Researcher: The target is a bacterial cysteine hydrolase.

Target sequence: MEIEKNSALLVIDIQQEDFLLKGLKVDTLYLIGGLTDVCIHYTAVDAHQHDYHLRVVTDAVAGSSEEAHRYALKAIQYLQRDALITVKDVEDE

Starting minibinder: QNRFRFRSQRVPIQVNGRRIVIIGFFFYPDDDDDDDDDEERREIEREVRRNLVIFLRLIRIFNRKARRQQ

Backbone model:
């Protein structure tokens, strides 16, 4: 895996990745980037349905609008109460 | 034609008895919206760069935590 410095676009299909992630015994997914209300939200729902613990880093995601962003985060938190965290929360753990 | 292209980065790390993956979603507007004077496009590009920087920072944070717990 590599990171492209000048721009990056991402698609993850948890249904196809689940076999590999379970083989590595991954139990928690940290989601960063965007859009909160599109790729982040879709992946969060998919991951939740495959029994992963979600961690959405709220100050590291961006939505298509402030309102869309807020509603997507609220929906994700409804799926898992502890899903929303900040970069500071990660640092302090 | 897709508006956005996405790439992911996966880094499995063990911290505090958890085995985690950090997944970054970064997007890039398609060519047919490519206008360098568009303020909305510049804001999106700034957000993508900021989120990528944060992603790399989080990888370093988790790697440091993993080494301290060895």
């Amino acid at each position: 895996m590599e990171i492209e410095k000048n721009s990056a676009l991402l698609v993850i299909d948890i249904q196809q990745e689940d076999f590999l992630l379970k083989g590595l015994k991954v139990d928690t997914l940290y989601l960063i980037g965007g859009l909160t209300d599109v790729c982040i939200h879709y992946t969060a729902v998919d991951a939740h349905q495959h029994d992963y613990h979600l961690r959405v880093v709220t100050d590291a995601v961006a939505g298509s609008s402030e309102e869309a962003h807020r509603y997507a985060l609220k929906a994700i938190q409804y799926l898992q109460r502890d899903a929303l965290i900040t970069v500071k929360d990660v640092e302090d753990e | 034609q897709n508006r956005f292209r996405f790439r992911s980065q996966r880094v499995p790390i063990q911290v505090n008895g958890r085995r985690i993956v950090i997944i970054g979603f970064f997007f890039y507007p398609d060519d047919d919206d490519d206008d360098d004077d568009d303020e909305e496009r510049r804001e999106i590009e700034r957000e993508v760069r900021r989120n990528l920087v944060i992603f790399l920072r989080l990888i370093r944070i988790f790697n440091r935590k993993a080494r301290r717990q060895q």

Modeller: Every structure and binding outcome here is a computed prediction, with nothing measured.

Researcher: The first trial makes two binder replacements, Phe6→Tyr and Phe62→Pro. Phe6 lies against the target's Leu9, Leu10 and Cys39, and helical Phe62 against its Tyr30 and Val90. What happens?

Modeller: The variant ranks lower, so the starting design remains the incumbent. No reliable complex emerges. Proline probably disrupts the helix as well as removing an aromatic contact, though the tyrosine may contribute too.

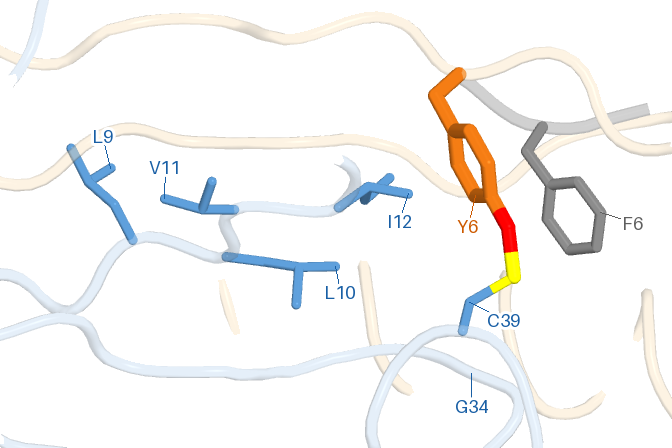
Phe6→Tyr near the target's Leu9, Leu10 and Cys39, with the old side chain gray, the new one orange and target residues blue. Dashes in these pictures mark polar contacts in a single prediction; the text goes by what most predictions agree on, which may be fewer bonds.

Researcher: What about Phe4→Leu and Arg5→Ile, in the binder's first strand? Neither old residue touches the target consistently.

Modeller: The pair is predicted to strengthen binding and is carried forward. Leu4 meets the target's Ser7, and Ile5 its Leu9 and Leu10. A nonpolar side chain plausibly suits those leucines better than arginine, but the credit cannot be divided.

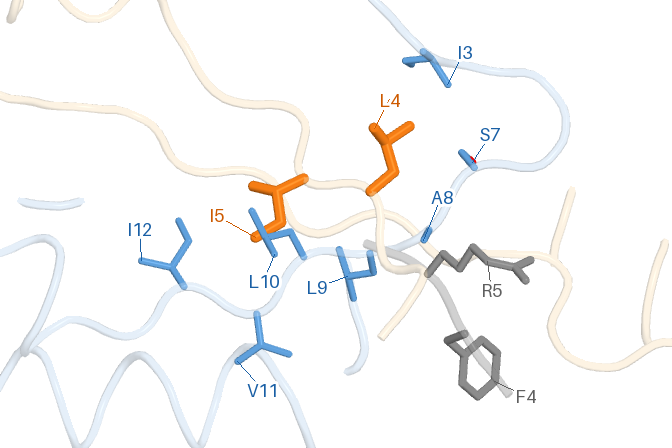
Phe4→Leu and Arg5→Ile by the target's Ser7, Leu9 and Leu10, with the old binder overlaid on the new pose.

Researcher: Next come Leu4→His and Ile22→Thr. Leu4 touches the target's Ser7, while Ile22, in the binder's third strand, rests on the target's Tyr30 and Ile32.

Modeller: Predicted binding is weaker, and the incumbent stays. The binder's placement becomes uncertain. Both replacements add polarity, and threonine may cover that hydrophobic patch less well.

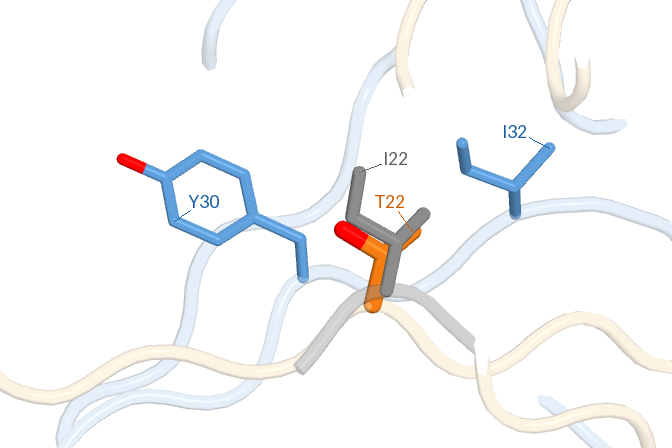
Ile22→Thr beside the target's Tyr30 and Ile32.

Researcher: How do Asn2→Leu and Glu47→Ile fare? Asn2 grazes the target's Ser7 and Ala8, and Glu47, in the helix, contacts its Ala62.

Modeller: This design ranks higher and becomes the incumbent. Leu2 has no steady partner, Ile47 only brushes Ala62, and binder Ile22 and Leu58 lose touch with target Ile32. The contacts do not explain the gain.

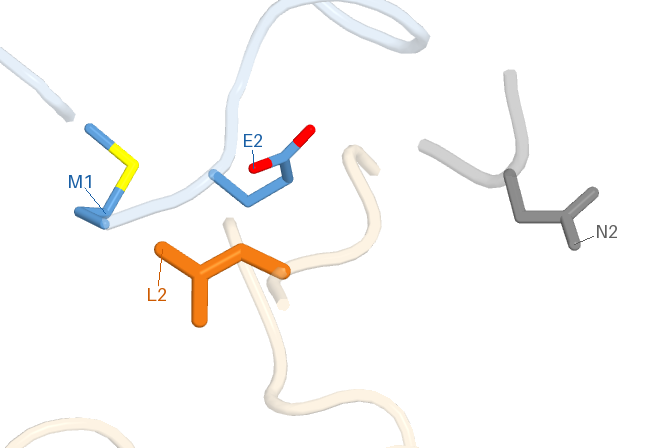
Asn2→Leu near the target's Met1 and Glu2, with the old binder overlaid on the new pose.

Researcher: Now take Leu2→Tyr, Arg18→Leu and Phe27→Asp. Leu2 makes no regular contact. Arg18 hydrogen-bonds to the target's His53, near its like-charged Arg55, and Phe27 sits on its Gly34 and Cys39.

Modeller: The result is expected to be a much weaker binder and is dropped. It has no dependable pose. Leucine cannot supply the hydrogen bond and aspartate puts charge where a ring packed, which may outweigh any relief from repulsion.

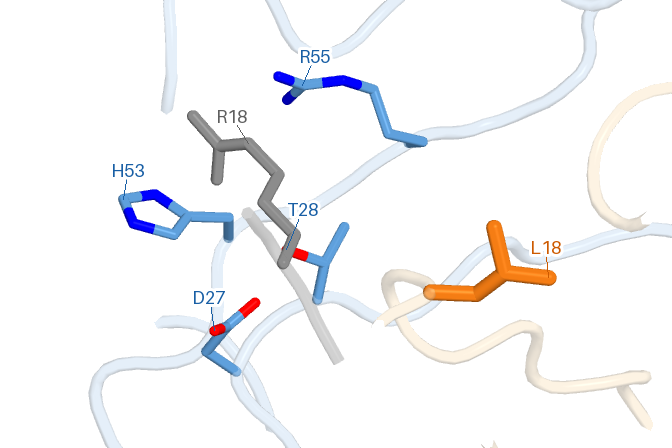
Arg18→Leu near the target's Asp27, His53 and Arg55, with the variant overlaid on the earlier pose.

Researcher: And Ile22→Leu, Phe25→His and Ile54→Val? Ile22 contacts the target's Tyr30, and Ile54 its Ala60. Phe25 pairs its backbone with the target's Ile32 and Gly34 and rests its ring on Cys39, Ile40 and Thr43.

Modeller: These rank far lower, leaving the incumbent in place. The complex cannot be modelled with confidence. I suspect polar histidine in a largely hydrophobic site, since the other replacements are conservative.

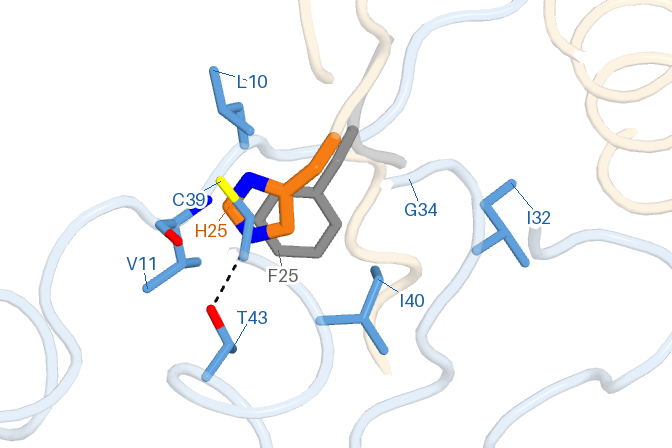
Phe25→His among the target's Ile32, Cys39, Ile40 and Thr43.

Researcher: The next trial has Arg10→Ile and Lys65→Arg. Arg10, in a loop, skims the target's Leu24. Lys65, late in the helix, hydrogen-bonds to the target backbone at Val90, Glu91 and Glu93.

Modeller: They are predicted to weaken binding, so the incumbent holds. Ile10 reaches the target's Glu17, Leu20 and Leu21, and Arg65 trades the backbone bond at Glu93 for a salt bridge. Losses elsewhere, including a hydrogen bond between binder Arg19 and target Asp27, may offset these gains.

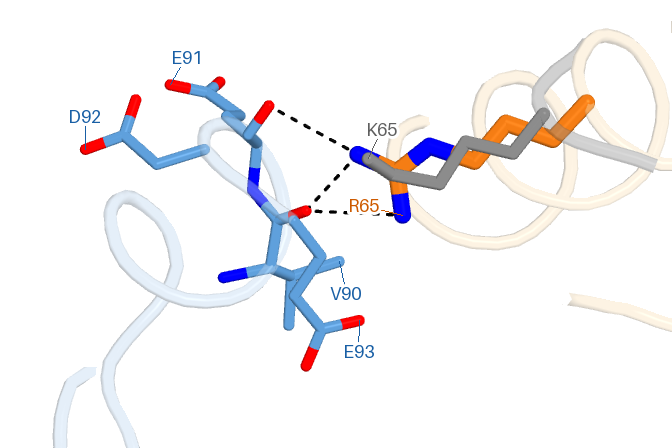
Lys65→Arg beside the target's Val90, Glu91 and Glu93.

Researcher: What of Gln1→Pro, Val21→Ala and Arg67→Leu? Only Val21 has steady contacts, with its side chain on the target's Val26 and its backbone bonded to the target's Thr28 and Tyr30.

Modeller: The variant ranks lower and is set aside. Ala21 keeps those contacts, while Pro1 and Leu67 add none. Alanine buries less surface and favors strands less than valine does, which could account for it.

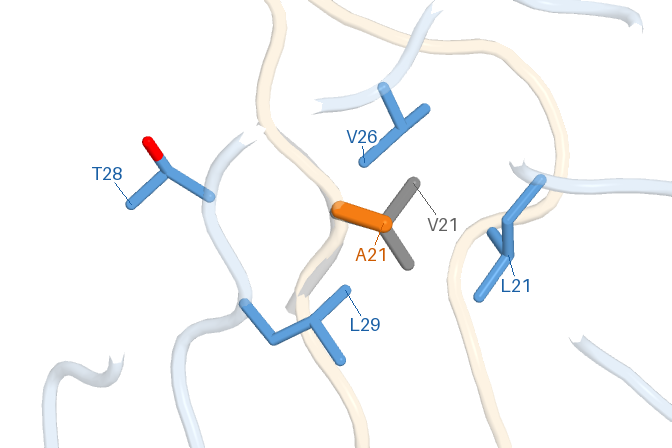
Val21→Ala near the target's Leu21, Val26 and Leu29.

Researcher: Suppose Arg10→Ile accompanies Val21→Ala, changing the residues by the target's Leu24 and Val26.

Modeller: Predicted binding is weaker than the incumbent's, so neither is kept. Ile10 finds the target's Leu20 and Leu21, and Ala21 retains its partners, but binder Pro12 leaves target Val26. Packing here may be rearranged without improving.

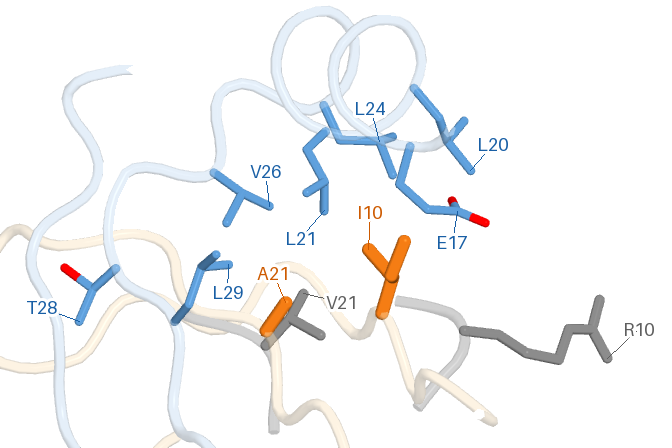
Val21→Ala and Arg10→Ile near the target's Leu20, Leu21 and Val26.

Researcher: What follows from Phe25→Asn and Phe27→His? The first ring lies on the target's Cys39, Ile40 and Thr43, the second on its Gly34 and Cys39.

Modeller: They are predicted to weaken binding greatly and are discarded. No convincing pose remains. Both polar replacements at position 25 have now accompanied large losses, suggesting that it needs a hydrophobic side chain, although neither came alone.

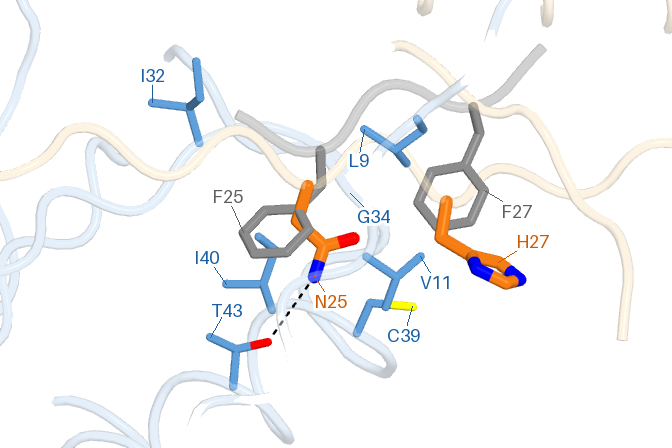
Phe25→Asn and Phe27→His by the target's Gly34, Cys39, Ile40 and Thr43.

Researcher: Then Gln1→Pro with Phe6→Met. In the incumbent, neither old residue has a lasting target contact.

Modeller: This is expected to be a stronger binder, and it takes over as incumbent. Pro1 grazes the target's Asn6 and Ser7, while Met6 packs against its Ile12. Flexible methionine may reach a surface the rigid ring misses, though proline could also help.

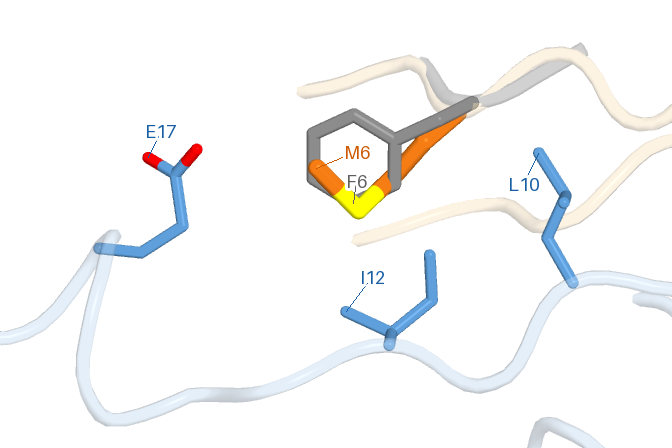
Phe6→Met near the target's Leu10, Ile12 and Glu17.

Researcher: In the helix we have Arg50→His, Asn51→Gln and Lys65→Arg. Arg50 bonds to the target backbone at Asp59, and Asn51 touches the target's Ala60. Lys65 bonds to the target backbone at Val90, Glu91 and Glu93.

Modeller: Predicted binding is stronger, and all three enter the incumbent. His50 only brushes Asp59, but Gln51 hydrogen-bonds to the backbone of target Gly33, perhaps helped by its length. Arg65 keeps the Val90 bond and forms a salt bridge with Glu93. That bridge also appeared in a lower-ranked variant, so it guarantees nothing.

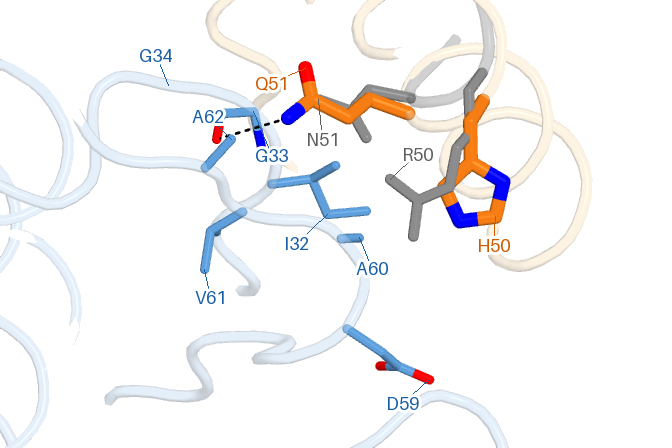
Asn51→Gln and Arg50→His by the target's Gly33, Asp59 and Ala60.

Researcher: How about Val21→Ala with Ile54→Val? Val21 touches the target's Val26, and Ile54 now spans its Ala60 and Val87.

Modeller: The pair ranks lower, and the incumbent stands. Both smaller residues keep their partners, but binder Arg19 loses a hydrogen bond to target Asp27, and binder Ile22 leaves target Ile32. The paired strand may be seated less snugly.

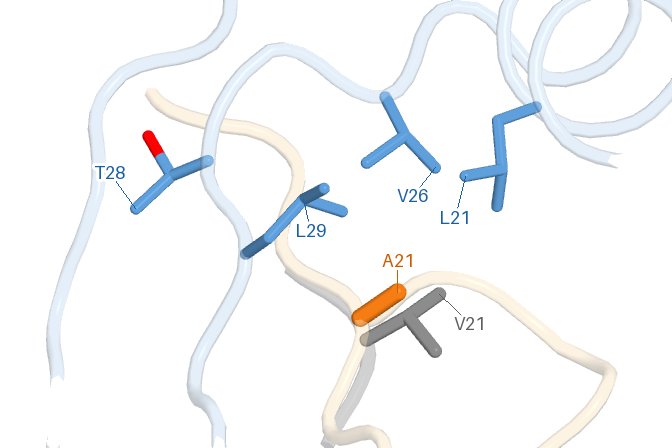
Val21→Ala beside the target's Val26, Thr28 and Leu29.

Researcher: Another trial combines Gln14→Asn, Val21→Ala and Glu43→Arg. Only Val21, on the target's Val26, is regularly at the interface.

Modeller: It is expected to be a weaker binder and goes no further. Asn14 and Arg43 find no partners, and both Ala21 and binder Pro12 lose Val26. A new salt bridge from binder Arg10 to target Glu17 apparently fails to compensate.

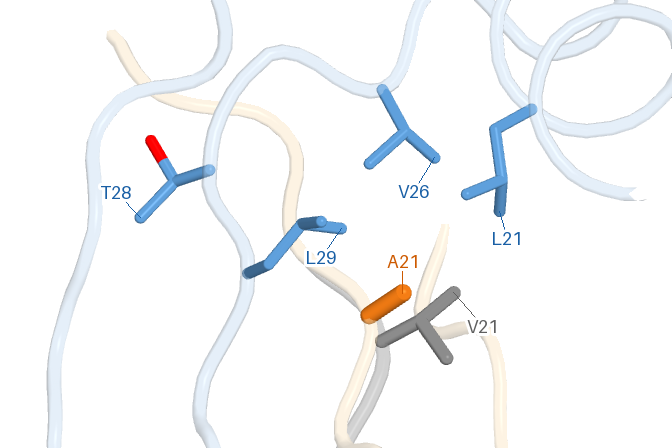
Val21→Ala near the target's Leu21 and Val26.

Researcher: And Val21→Ala with Glu40→Gly and Glu43→Arg? Val21 has its Val26 contact on the target, and neither helical glutamate has a steady one.

Modeller: Again predicted binding is weaker, with no change of incumbent. Ala21 holds its contacts, and Gly40 and Arg43 make none. Binder Arg18 loses its bond to target His53. Alanine is the recurring suspect, though glycine can also loosen a helix.

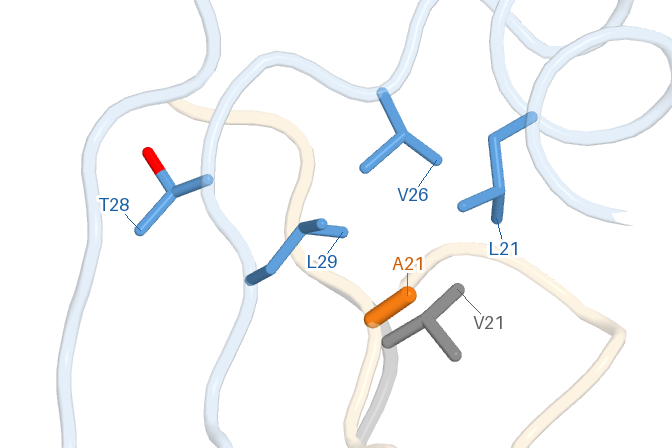
Val21→Ala by the target's Val26 and Leu29.

Researcher: What if Val21→Ala comes with Gly24→Ala? In the same strand as Val21 and its contact with target Val26, Gly24 just touches the target's Ile32.

Modeller: That ranks far lower and is not adopted. Ala24 packs against Ile32, but binder Ile22 loses target Tyr30, and binder Pro12 loses target Leu24 and Val26. The drop exceeds those of the other Ala21 variants, hinting that the added methyl crowds the interface.

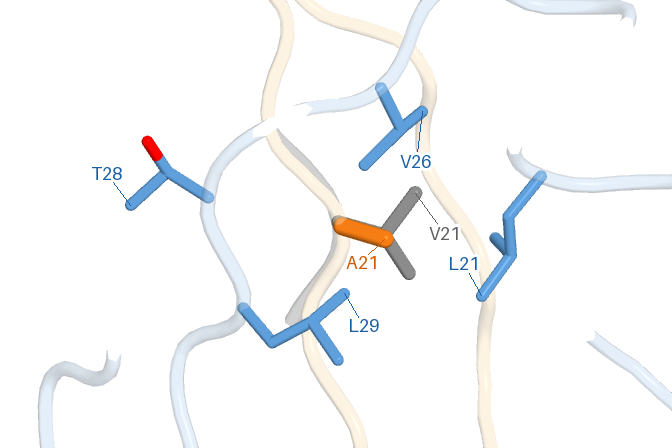
Val21→Ala with the target's Leu21, Val26, Thr28 and Leu29.

Researcher: Consider Ser8→Ile and Phe27→Leu. Ser8 has no steady partner, and Phe27 covers the target's Gly34 and Cys39.

Modeller: Together they are predicted to weaken binding, so the incumbent remains. Ile8 touches the target's Glu17, and Leu27 keeps Gly34 but exchanges Cys39 for Leu35. A flat ring may fit better here, and isoleucine offers little to a glutamate's charge.

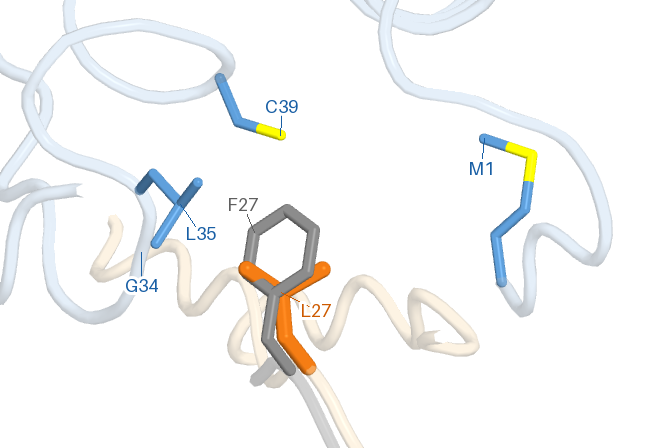
Phe27→Leu by the target's Gly34, Leu35 and Cys39.

Researcher: Arg10→Ile and Val21→Ala return on the present incumbent, where Arg10 has no consistent contact and Val21 touches the target's Val26.

Modeller: The pair ranks lower here too and is left out. Ile10 reaches the target's Leu20 and Leu21, while Ala21 and binder Pro12 lose Val26. The backbone bonds of Ala21 survive, so side-chain packing is a likelier cause.

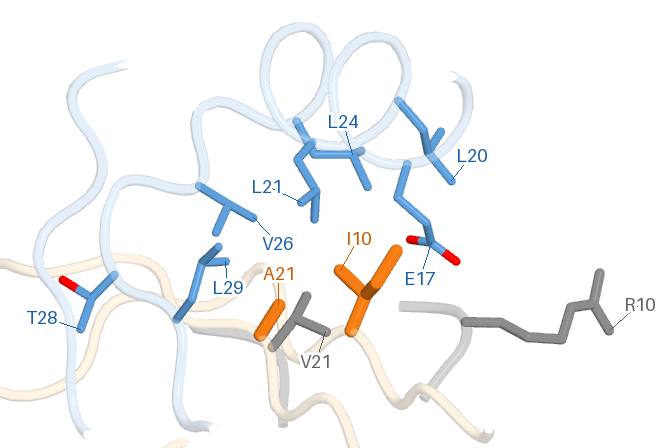
Val21→Ala and Arg10→Ile among the target's Leu20, Leu21, Leu24 and Val26.

Researcher: What about Glu40→Gly, Ile47→Thr and Ile54→Val? Glu40 has no steady contact, Ile47 grazes the target's Ala62, and Ile54 touches its Ala60 and Val87.

Modeller: Predicted binding is about the same, and the incumbent is retained. Each new residue mirrors the old one's contacts. These positions seem tolerant, which points further toward Ala21 in the earlier trials that paired it with Val54 or Gly40.

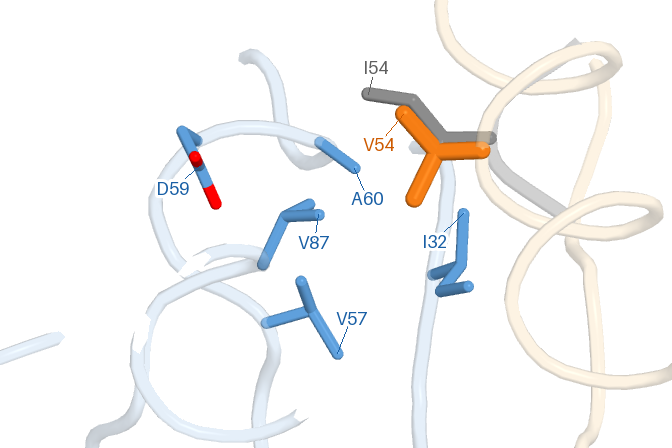
Ile54→Val near the target's Ala60 and Val87.

Researcher: Which design is best overall?

Modeller: The incumbent, which ranks far higher than the start and has a confidently predicted interface. It carries Gln1→Pro, Asn2→Leu, Phe4→Leu, Arg5→Ile, Phe6→Met, Glu47→Ile, Arg50→His, Asn51→Gln and Lys65→Arg.

Final sequence: PLRLIMRSQRVPIQVNGRRIVIIGFFFYPDDDDDDDDDEERREIERIVRHQLVIFLRLIRIFNRRARRQQ

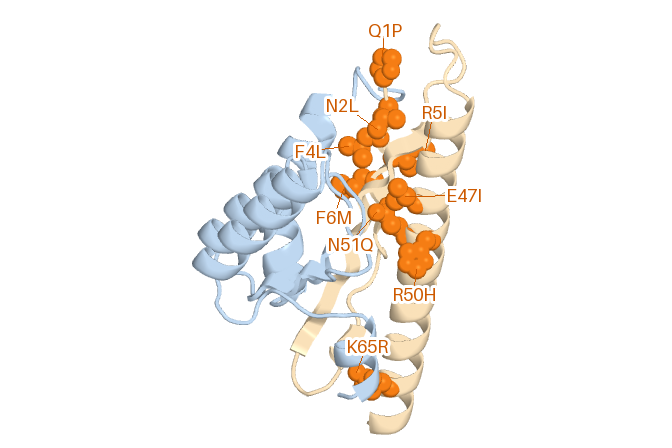
The final complex, with the target pale blue, the binder pale orange and side chains that differ from the start as orange spheres.

Researcher: So what does this target want from a binder?

Modeller: The predictions favor a binder strand, residues 19 to 25, paired backbone to backbone with the target between Asp27 and Gly34. It carries branched hydrophobic side chains at 20 to 23, glycine at 24, and phenylalanines at 25 and 27 against the target's Cys39 region. Binder Arg18 adds bonds to target Asp27 and His53.

On the binder's helix, they favor hydrophobic residues at 54, 55, 58 and 62, covering the target's Tyr30, Ile32, Ala60 and Val90. Around these, Gln51 bonds to target Gly33, and Arg57 and Arg65 pair with target Glu91 and Glu93. Nonpolar residues at binder positions 4 to 6 also accompany gains.

Since the replacements came in groups, individual effects remain inferences. The predictions argue against polar residues at binder positions 22, 25 and 27, shrinking Val21, enlarging Gly24, isoleucine at 10 and proline within the helix.